A proline in one of the target's loops lay in the middle of this site, with methionine, tyrosine, valine and phenylalanine side chains from the starting binder gathered around its ring. The target was an Ancylostoma SXP/RAL-2 family protein with an Ani s 5-like cation-binding domain, and the binder was a three-helix minibinder of 73 residues.

Target: MSRHCGTLPFQELPPGFVEVLPEDVIMRLRAVHENPSLTAEQQHEQIDQIMTSLPDELVERLPQPPGFENLPQSTRDQLRSIHRDKSLNWRQRAEKIRAVFDALPPHLRPQMPPPPPQFRGGMFILNFP

Starting binder: MKKEEILEWLEELRELNFRRFEEYEEKGNFGLADMYLYMYEKIERILRNSEGKSAEELYAEFLRIFSAVFLPR

Backbone model:
Amino acid sequence: MSRHCGTLPFQELPPGFVEVLPEDVIMRLRAVHENPSLTAEQQHEQIDQIMTSLPDELVERLPQPPGFENLPQSTRDQLRSIHRDKSLNWRQRAEKIRAVFDALPPHLRPQMPPPPPQFRGGMFILNFP
Amino acid sequence: MKKEEILEWLEELRELNFRRFEEYEEKGNFGLADMYLYMYEKIERILRNSEGKSAEELYAEFLRIFSAVFLPR
């Protein structure tokens, strides 16, 4: 891991993101993660606003999330369309993404164990306490 | 509510990500391998630091990792 002396690494970015994202975007994302006044929901909305504001060409260069490599192209096109819809907030986007996955045959869905029942209602990626 | 259930779920997820890391590394897909190793290490850190935390806190910590990886493409 590469670290600057005197600066702790922004531990939230996946491999490959720092090579693609502009420095000002990285600093904005870091500021959201380090803001103690934000709830988790507020953090998600602010991250969503930052990421959906990026040019499409930049977003296309980002590494894909784990589990997305086996999705059909039509599904990837749907997810891309949901990402690019600027009229959605993060919760609306998350619900549309969930609907896309729910429509897949089970063998094409990203393989993950289901969360415990008390967390089921928020989908595998978007349930906050 | 049940801390043991979230811990068991996180352990299963950690092992899944490690197996996928091994699979993609063997195939030479080092980009995906690195991504699965990243998930493995983040989940491992949550588990290693789970003493004294509630089930809700542990799940929230997992969701923050997931947000960094899965939020919008």

All the structures here were computed, so every effect on binding is a prediction rather than a measurement.

With the swaps E56K/Y59I/V69T/P72S in the binder, the complex was predicted to be far less stable than at the start. Originally, binder Tyr59 had rested on target Pro115, Val69 on target Pro14, Pro65 and the central Pro66, and Pro72 on target Met51. A threonine hydroxyl may have suited those nonpolar rings poorly, but the variant could not be placed reliably enough to tell.

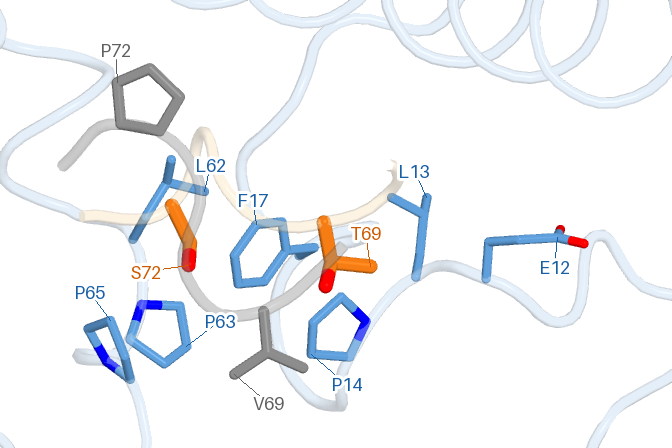
P72S and V69T overlaid on the earlier pose near target Pro14, Leu62 and Pro65, with old side chains gray, new ones orange and target residues blue. These views use one predicted model apiece and draw its polar contacts as dashes; a bond that most other predictions lack is treated as absent in the text.

The starting binder was next modified through L32F/L63K/R73K, and its predicted affinity fell sharply. Its Leu32 had touched target Glu69, its Leu63 target Phe128, and its terminal Arg73 had hydrogen-bonded to the backbone of target Leu62 and Pro63. No dependable structure emerged to show which change mattered.

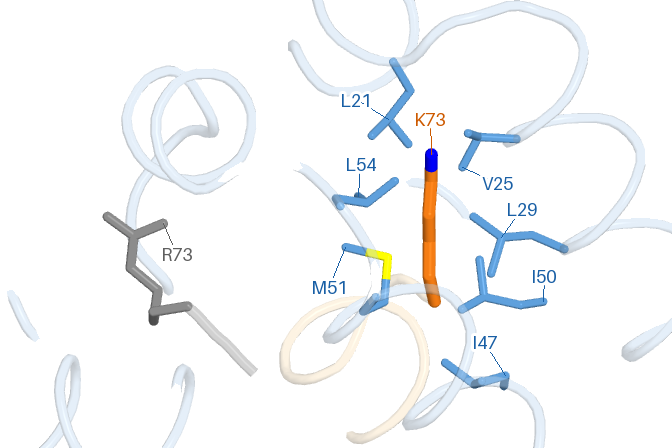
R73K overlaid on the earlier pose, with target Leu29, Ile47 and Met51.

E5L/E12L/Y38G, set against the start, gave much weaker computed binding. Neither helix 1 glutamate had held a steady contact, whereas binder Tyr38 had covered target Leu13, Pro14 and Pro15 and bonded to the target's Glu12 backbone. Glycine removes that ring and tends to loosen helices, making it the likeliest culprit, though the new pose was uncertain.

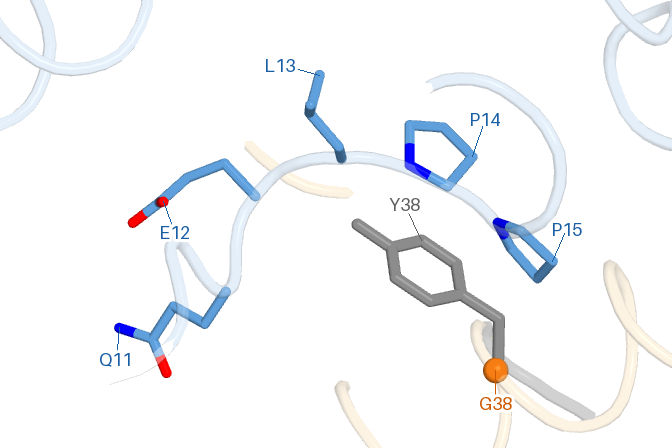
Y38G overlaid on the earlier pose beside target Glu12 through Pro15.

Incorporating I6V/Y38H/V69R was also predicted to reduce affinity greatly, and left no trustworthy pose. Binder Ile6 had lacked a steady partner. Histidine offered a smaller, more polar ring to target Pro14 and Pro15, and arginine brought a charge toward target Pro65 and Pro66, both plausible mismatches.

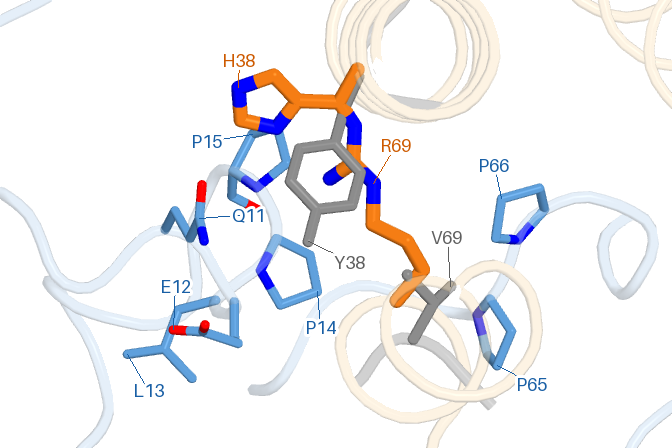
V69R and Y38H overlaid on the earlier pose, with target Pro14, Pro15, Pro65 and Pro66.

Bearing L16F/M35E/R73T, the binder was modelled to bind far less strongly, so the start remained the best design so far. Its Leu16 had only grazed target Gln111, but its Met35 had nestled among target Pro14, Pro15 and Pro66, where burying a carboxylate would probably be costly. Threonine also lacked the old arginine's reach, although no clear pose was available to test either idea.

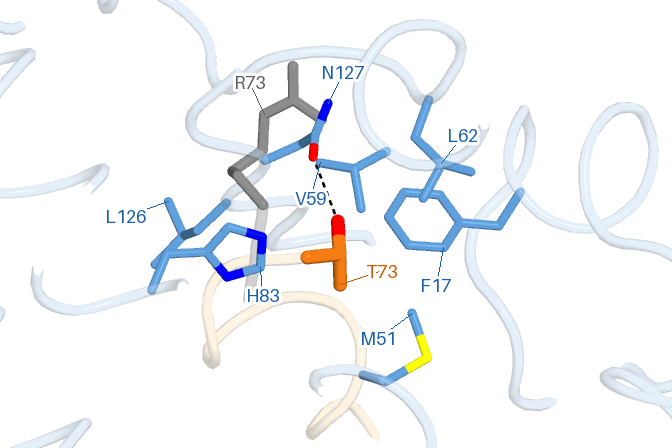
R73T with target Met51, Leu62 and His83.

The Y38W/Y59F/P72S/R73L variant's affinity was estimated to be higher than the start's, and all four swaps were carried forward. Binder Trp38 spread over target Glu12 through Pro15 and bonded to the target's Leu13 backbone. Binder Phe59 left target Pro115 for Phe119, Gly122 and Met123.

At the binder's tail, Ser72 met target Leu62, while Leu73 traded arginine's side-chain bonds for packing against target Phe68, Leu79 and Ile97. Both tail residues bonded to target His83 through their backbones. Fuller hydrophobic coverage probably helped, but no single swap could be credited.

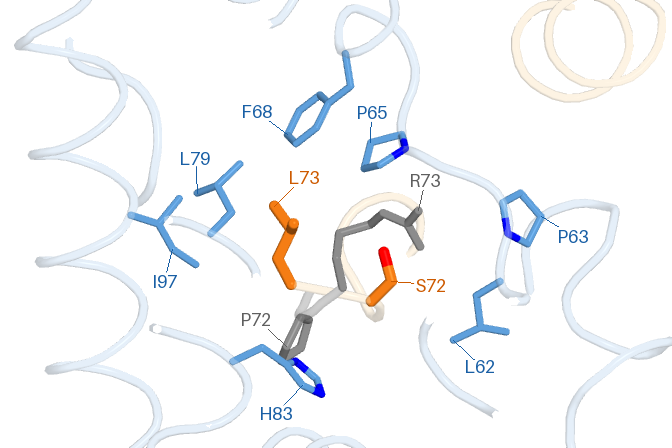
R73L and P72S among target Leu62, Phe68, Leu79, His83 and Ile97.

Once this design acquired R64K/S67A/F70Y, the complex was expected to be less stable. Binder Tyr70 added a hydrogen bond to the target's Pro66 backbone but lost phenylalanine's contact with target Ile125. Binder Ala67 gave up serine's contact with target Phe124, and Lys64 held nothing steadily. A salt bridge from binder Arg45 to target Glu12 also disappeared, so the losses may have outweighed the new bond.

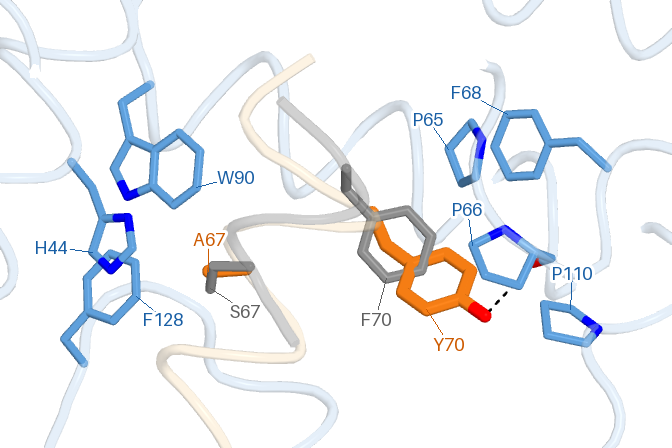
F70Y and S67A with target His44, Pro65, Pro66 and Phe68.

Through A68M/V69A/L71M, predicted affinity rose, giving a new best design so far. Binder Met68 reached target Phe10 and His33, where alanine had met only Pro14. Binder Met71 kept leucine's partners, target Phe17 and Met51, and added Pro14, Leu29 and Ile47, while the smaller Ala69 stayed on target Pro66. Flexible methionines seemed to suit this uneven hydrophobic surface, though the three swaps were not separated.

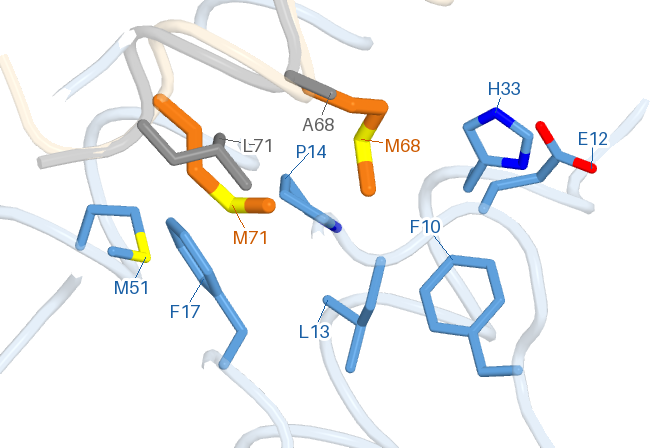
L71M and A68M with target Phe10, Pro14, Phe17, His33 and Met51.

K2E/L63Q/R64K, compared with that design, came out weaker in prediction. Binder Glu2 bonded to target Gln118, Gln63 to the target's Gly122 backbone, and Lys64 to the target's Leu38 backbone in place of arginine's bonds to His33. These additions may not have repaid the separation of binder Met68 from target Phe10 and the broken bond between binder Ser72 and target His83.

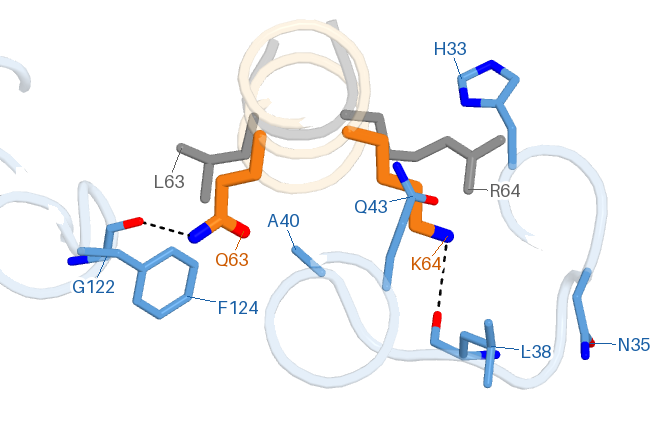
R64K and L63Q with target His33, Leu38, Ala40, Gln43 and Gly122.

Introducing E5Q/I6F/R20W/S72E cut computed affinity steeply. In helix 1, Glu5 and Ile6 had lain against target Pro116, with Ile6 also on target Phe119, and Arg20 had bonded to the target's Gln111 backbone. Bulky aromatics there, or a charge replacing binder Ser72 near target His83, could have disturbed the fit, but the variant had no reliable pose.

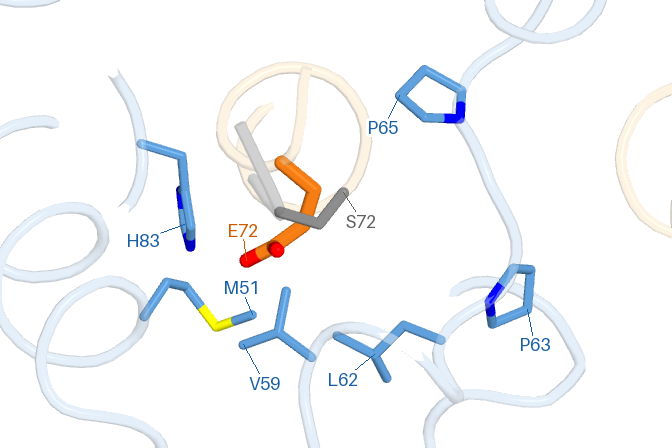
S72E with target Val59, Leu62 and His83.

Carrying E5T/D34P/F70Y, the binder was predicted to hold the target less strongly. Its Thr5 and Pro34 stayed on target Pro116 and Pro15, respectively, and its Tyr70 again bonded to the target's Pro66 backbone while leaving Ile125. Proline may have strained helix 2, and the loss of binder Ala55's packing against target Phe119 may have contributed.

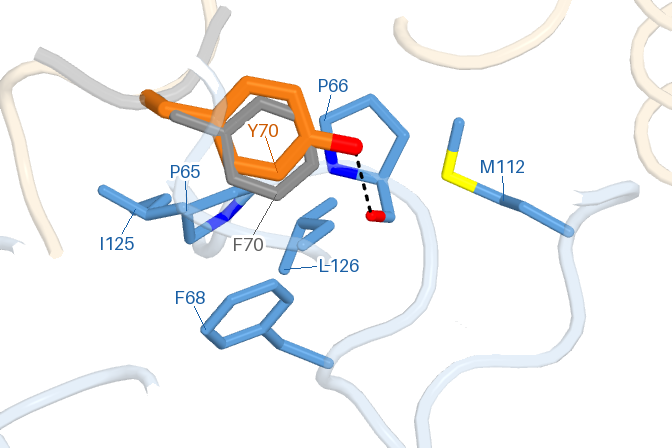
F70Y with target Pro65, Pro66, Phe68, Ile125 and Leu126.

For D34F/F66Q/A69M, estimated affinity was far below that of the best design so far. Binder Phe66 had contacted the target's hydrophobic run from Met123 to Leu126, of which glutamine kept only Phe124, and binder Phe59 and Phe62 also left target Met123. Binder Phe34 and Met69 still met target prolines, so the disrupted aromatic cluster on helix 3 looked the likelier cause.

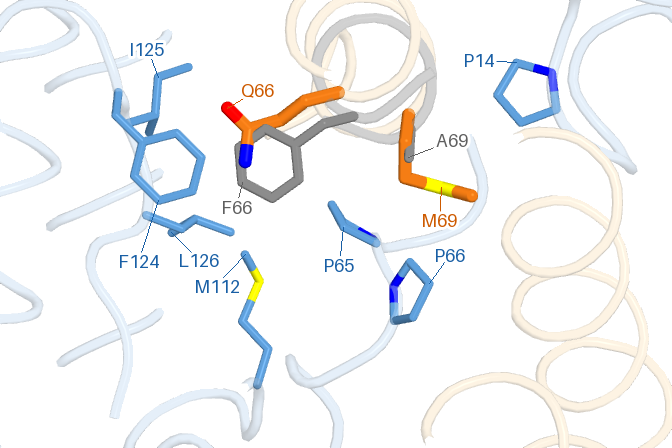
F66Q and A69M with target Pro65, Pro66, Phe124, Ile125 and Leu126.

When the binder took on L16S/R64S/M68F/S72N, the modelled complex became much less stable and the pose moved. Its Ser16 lost a marginal contact, and its Ser64 lost arginine's bonds to target His33 and Gln43. Binder Phe68 turned from target Phe10 and His33 toward Phe17 and Ile47, while binder Asn72 bonded to the backbone of target Glu60 and Leu62. Helix 1 shed contacts with target Met112, Pro116 and Gln118, suggesting that repacking one end of the interface loosened another.

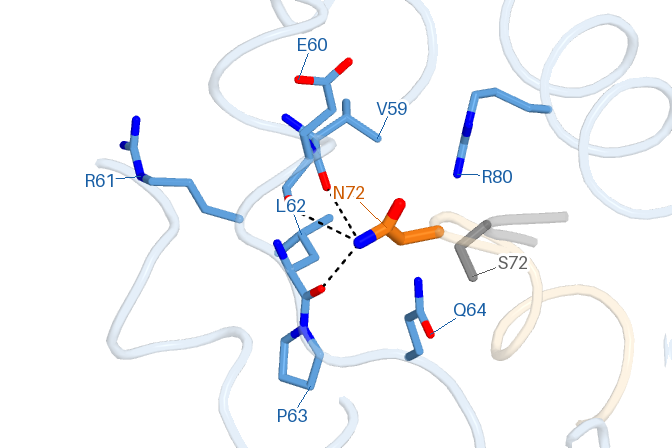
S72N near target Val59, Glu60 and Leu62, with the old binder overlaid on the new pose.

After R20M/D34P/M35V/R45G, predicted affinity fell. Binder Val35 kept target Pro66 but lost methionine's reach to Pro14 and Pro15. Binder Met20 gave up the bond to target Gln111, and Gly45 the salt bridge with target Glu12. Although binder Pro34 still touched target Pro15, proline and glycine together may also have destabilized helix 2.

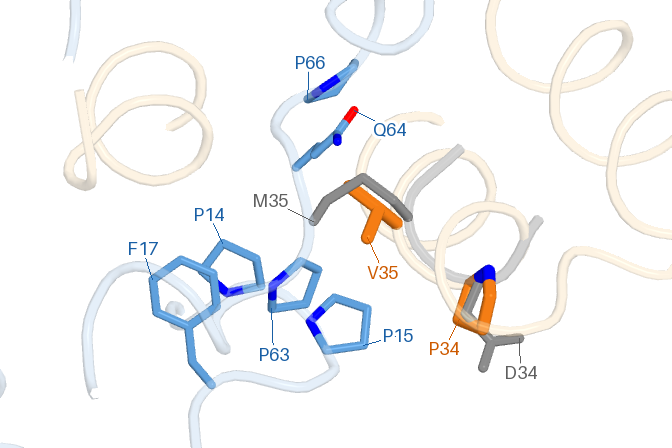
M35V and D34P with target Pro14, Pro15 and Pro66.

E12G/L32V/R45K was computed to bind far more weakly than the best design so far. Glycine removed the binder's contact from position 12 to target Pro113, and lysine did not maintain arginine's salt bridge with target Glu12. The binder shifted, and both its Val32 and Tyr24 parted from target Glu69. Even conservative-looking swaps may have helped dislodge these anchors.

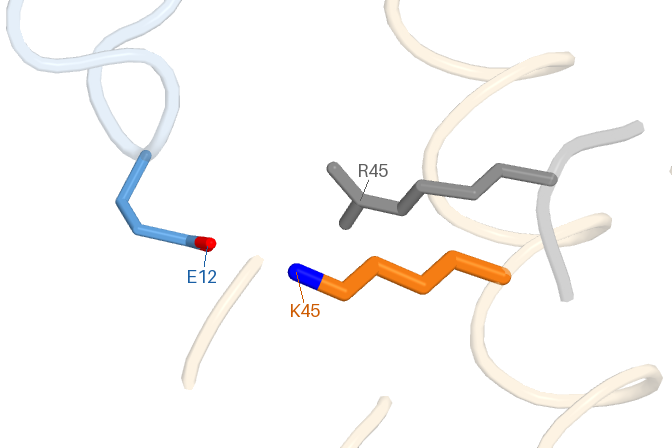
R45K beside target Glu12.

Adding Y24N/F66M/F70Y reduced predicted affinity. Binder Asn24 seemed too short to reproduce tyrosine's hydrogen bond to target Glu69, and binder Met66 retained only Met123 of the target's hydrophobic run. The bond from binder Tyr70 to the target's Pro66 backbone apparently could not make up for the two lost rings.

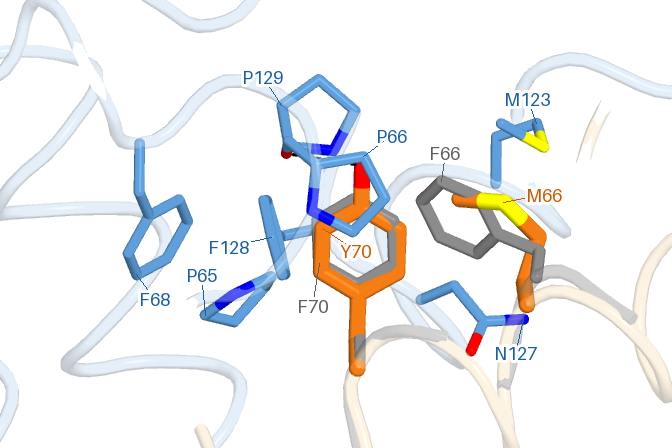
F70Y and F66M with target Pro65, Pro66, Phe68 and Met123.

With K42G/M68I/S72E, the binder was expected to bind much less strongly. Its Lys42 had bonded to the target's Gln11 backbone and paired with target Glu12. Glycine did neither, and the neighboring salt bridge from binder Arg45 went too. Binder Ile68 found new hydrophobic partners, but Glu72 lost the bond to target His83 and lay against target Phe17, Leu62 and Pro65, probably a poor setting for a charge.

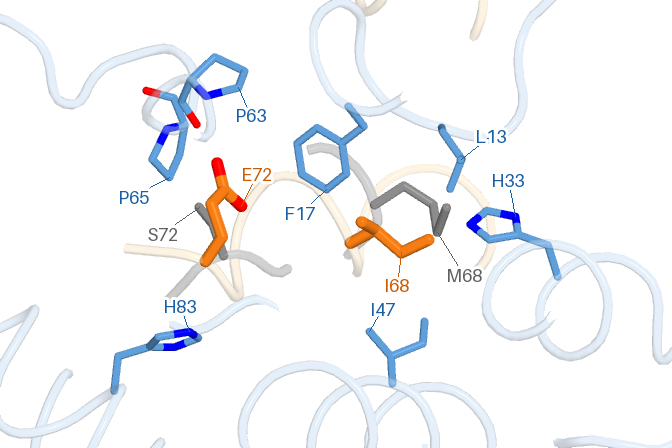
M68I and S72E with target Phe17, His33, Ile47, Pro65 and His83.

The K2E/A60E/F70Y variant's affinity was estimated to exceed that of the best design so far, and these swaps were kept. Binder Glu60 bonded to the target's Ala40 backbone, where alanine had made no steady contact. Binder Leu63 and Arg64 settled against target Ala40 too, with the arginine leaving target His33, while binder Glu2 only brushed target Gln118.

Binder Tyr70 made its usual bond to the target's Pro66 backbone, this time keeping target Ile125. F70Y had appeared in three designs with weaker predicted binding, so its companions evidently mattered, and its own contribution remained unknown.

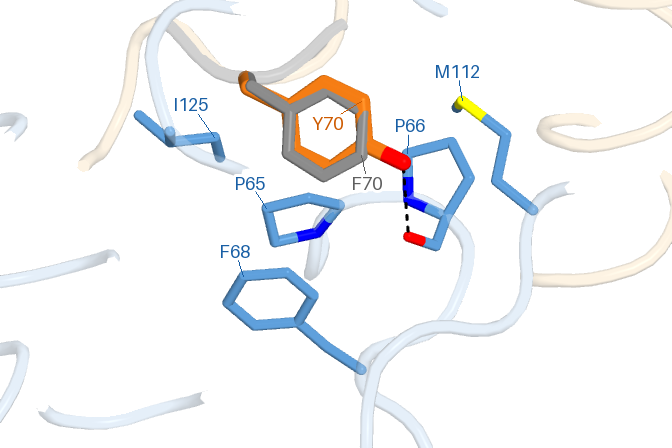
F70Y with target Pro65, Pro66, Phe68, Met112 and Ile125.

Given D34N/S67L/A69F on top of that design, the complex was predicted to be far less stable. Binder Asn34 loosened from target Pro15, and Leu67 touched target His44 and Ile47 without serine's hydrogen bond to the histidine. Binder Phe69 covered more of the target's prolines, yet binder Glu60 and Leu63 lost target Ala40. The added bulk may have propped helix 3 away from the surface.

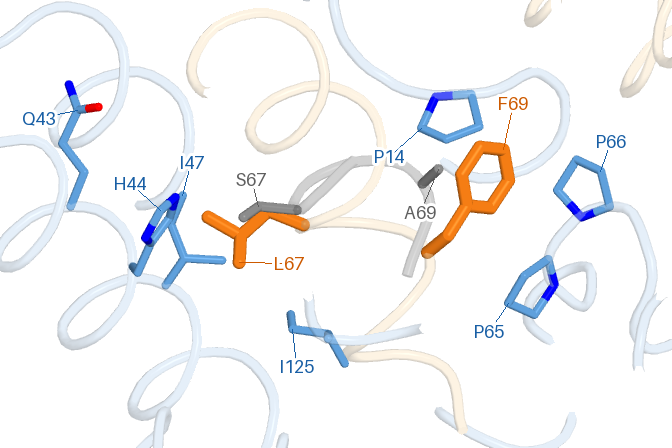
A69F and S67L with target Pro14, His44, Ile47, Pro65 and Pro66.

The best design overall therefore carried K2E/Y38W/Y59F/A60E/A68M/V69A/F70Y/L71M/P72S/R73L, and was predicted to bind far better than the start.

Final binder: MEKEEILEWLEELRELNFRRFEEYEEKGNFGLADMYLWMYEKIERILRNSEGKSAEELFEEFLRIFSMAYMSL

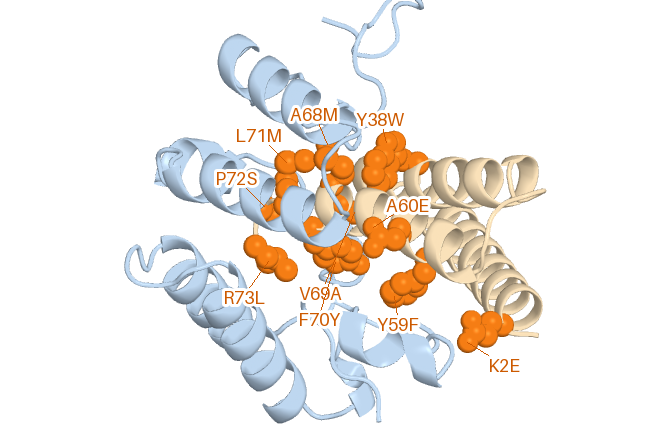
The whole final complex, with the target pale blue, the binder pale orange and side chains that differ from the start as orange spheres.

The predictions favored a binder that covered the target's proline-rich loops with aromatic and flexible nonpolar side chains. That meant binder Trp38 and Met35 over target Pro14 and Pro15, an aromatic at position 70 against target Pro65 and Pro66, and binder Trp9, never varied, along target Pro113 to Pro116. Phenylalanines at binder positions 59 and 66 suited the hydrophobic stretch around target Met123, methionines at 68 and 71 the surface around target Phe10 and Phe17, and leucine at 73 target Phe68.

Around that core, the favored design held polar anchors: binder Lys42 and Arg45 to target Glu12, Tyr24 and Tyr36 to target Glu69, Glu60 to target Ala40, Ser67 to target His44, and the tail backbone to target His83. The predictions went against designs with glycine or proline in the binder's helices, charges at positions 35, 69 or 72, no ring at 38 or 66, or extra bulk at 67 and 69. Because the swaps always came in groups, each of these preferences remains an inference.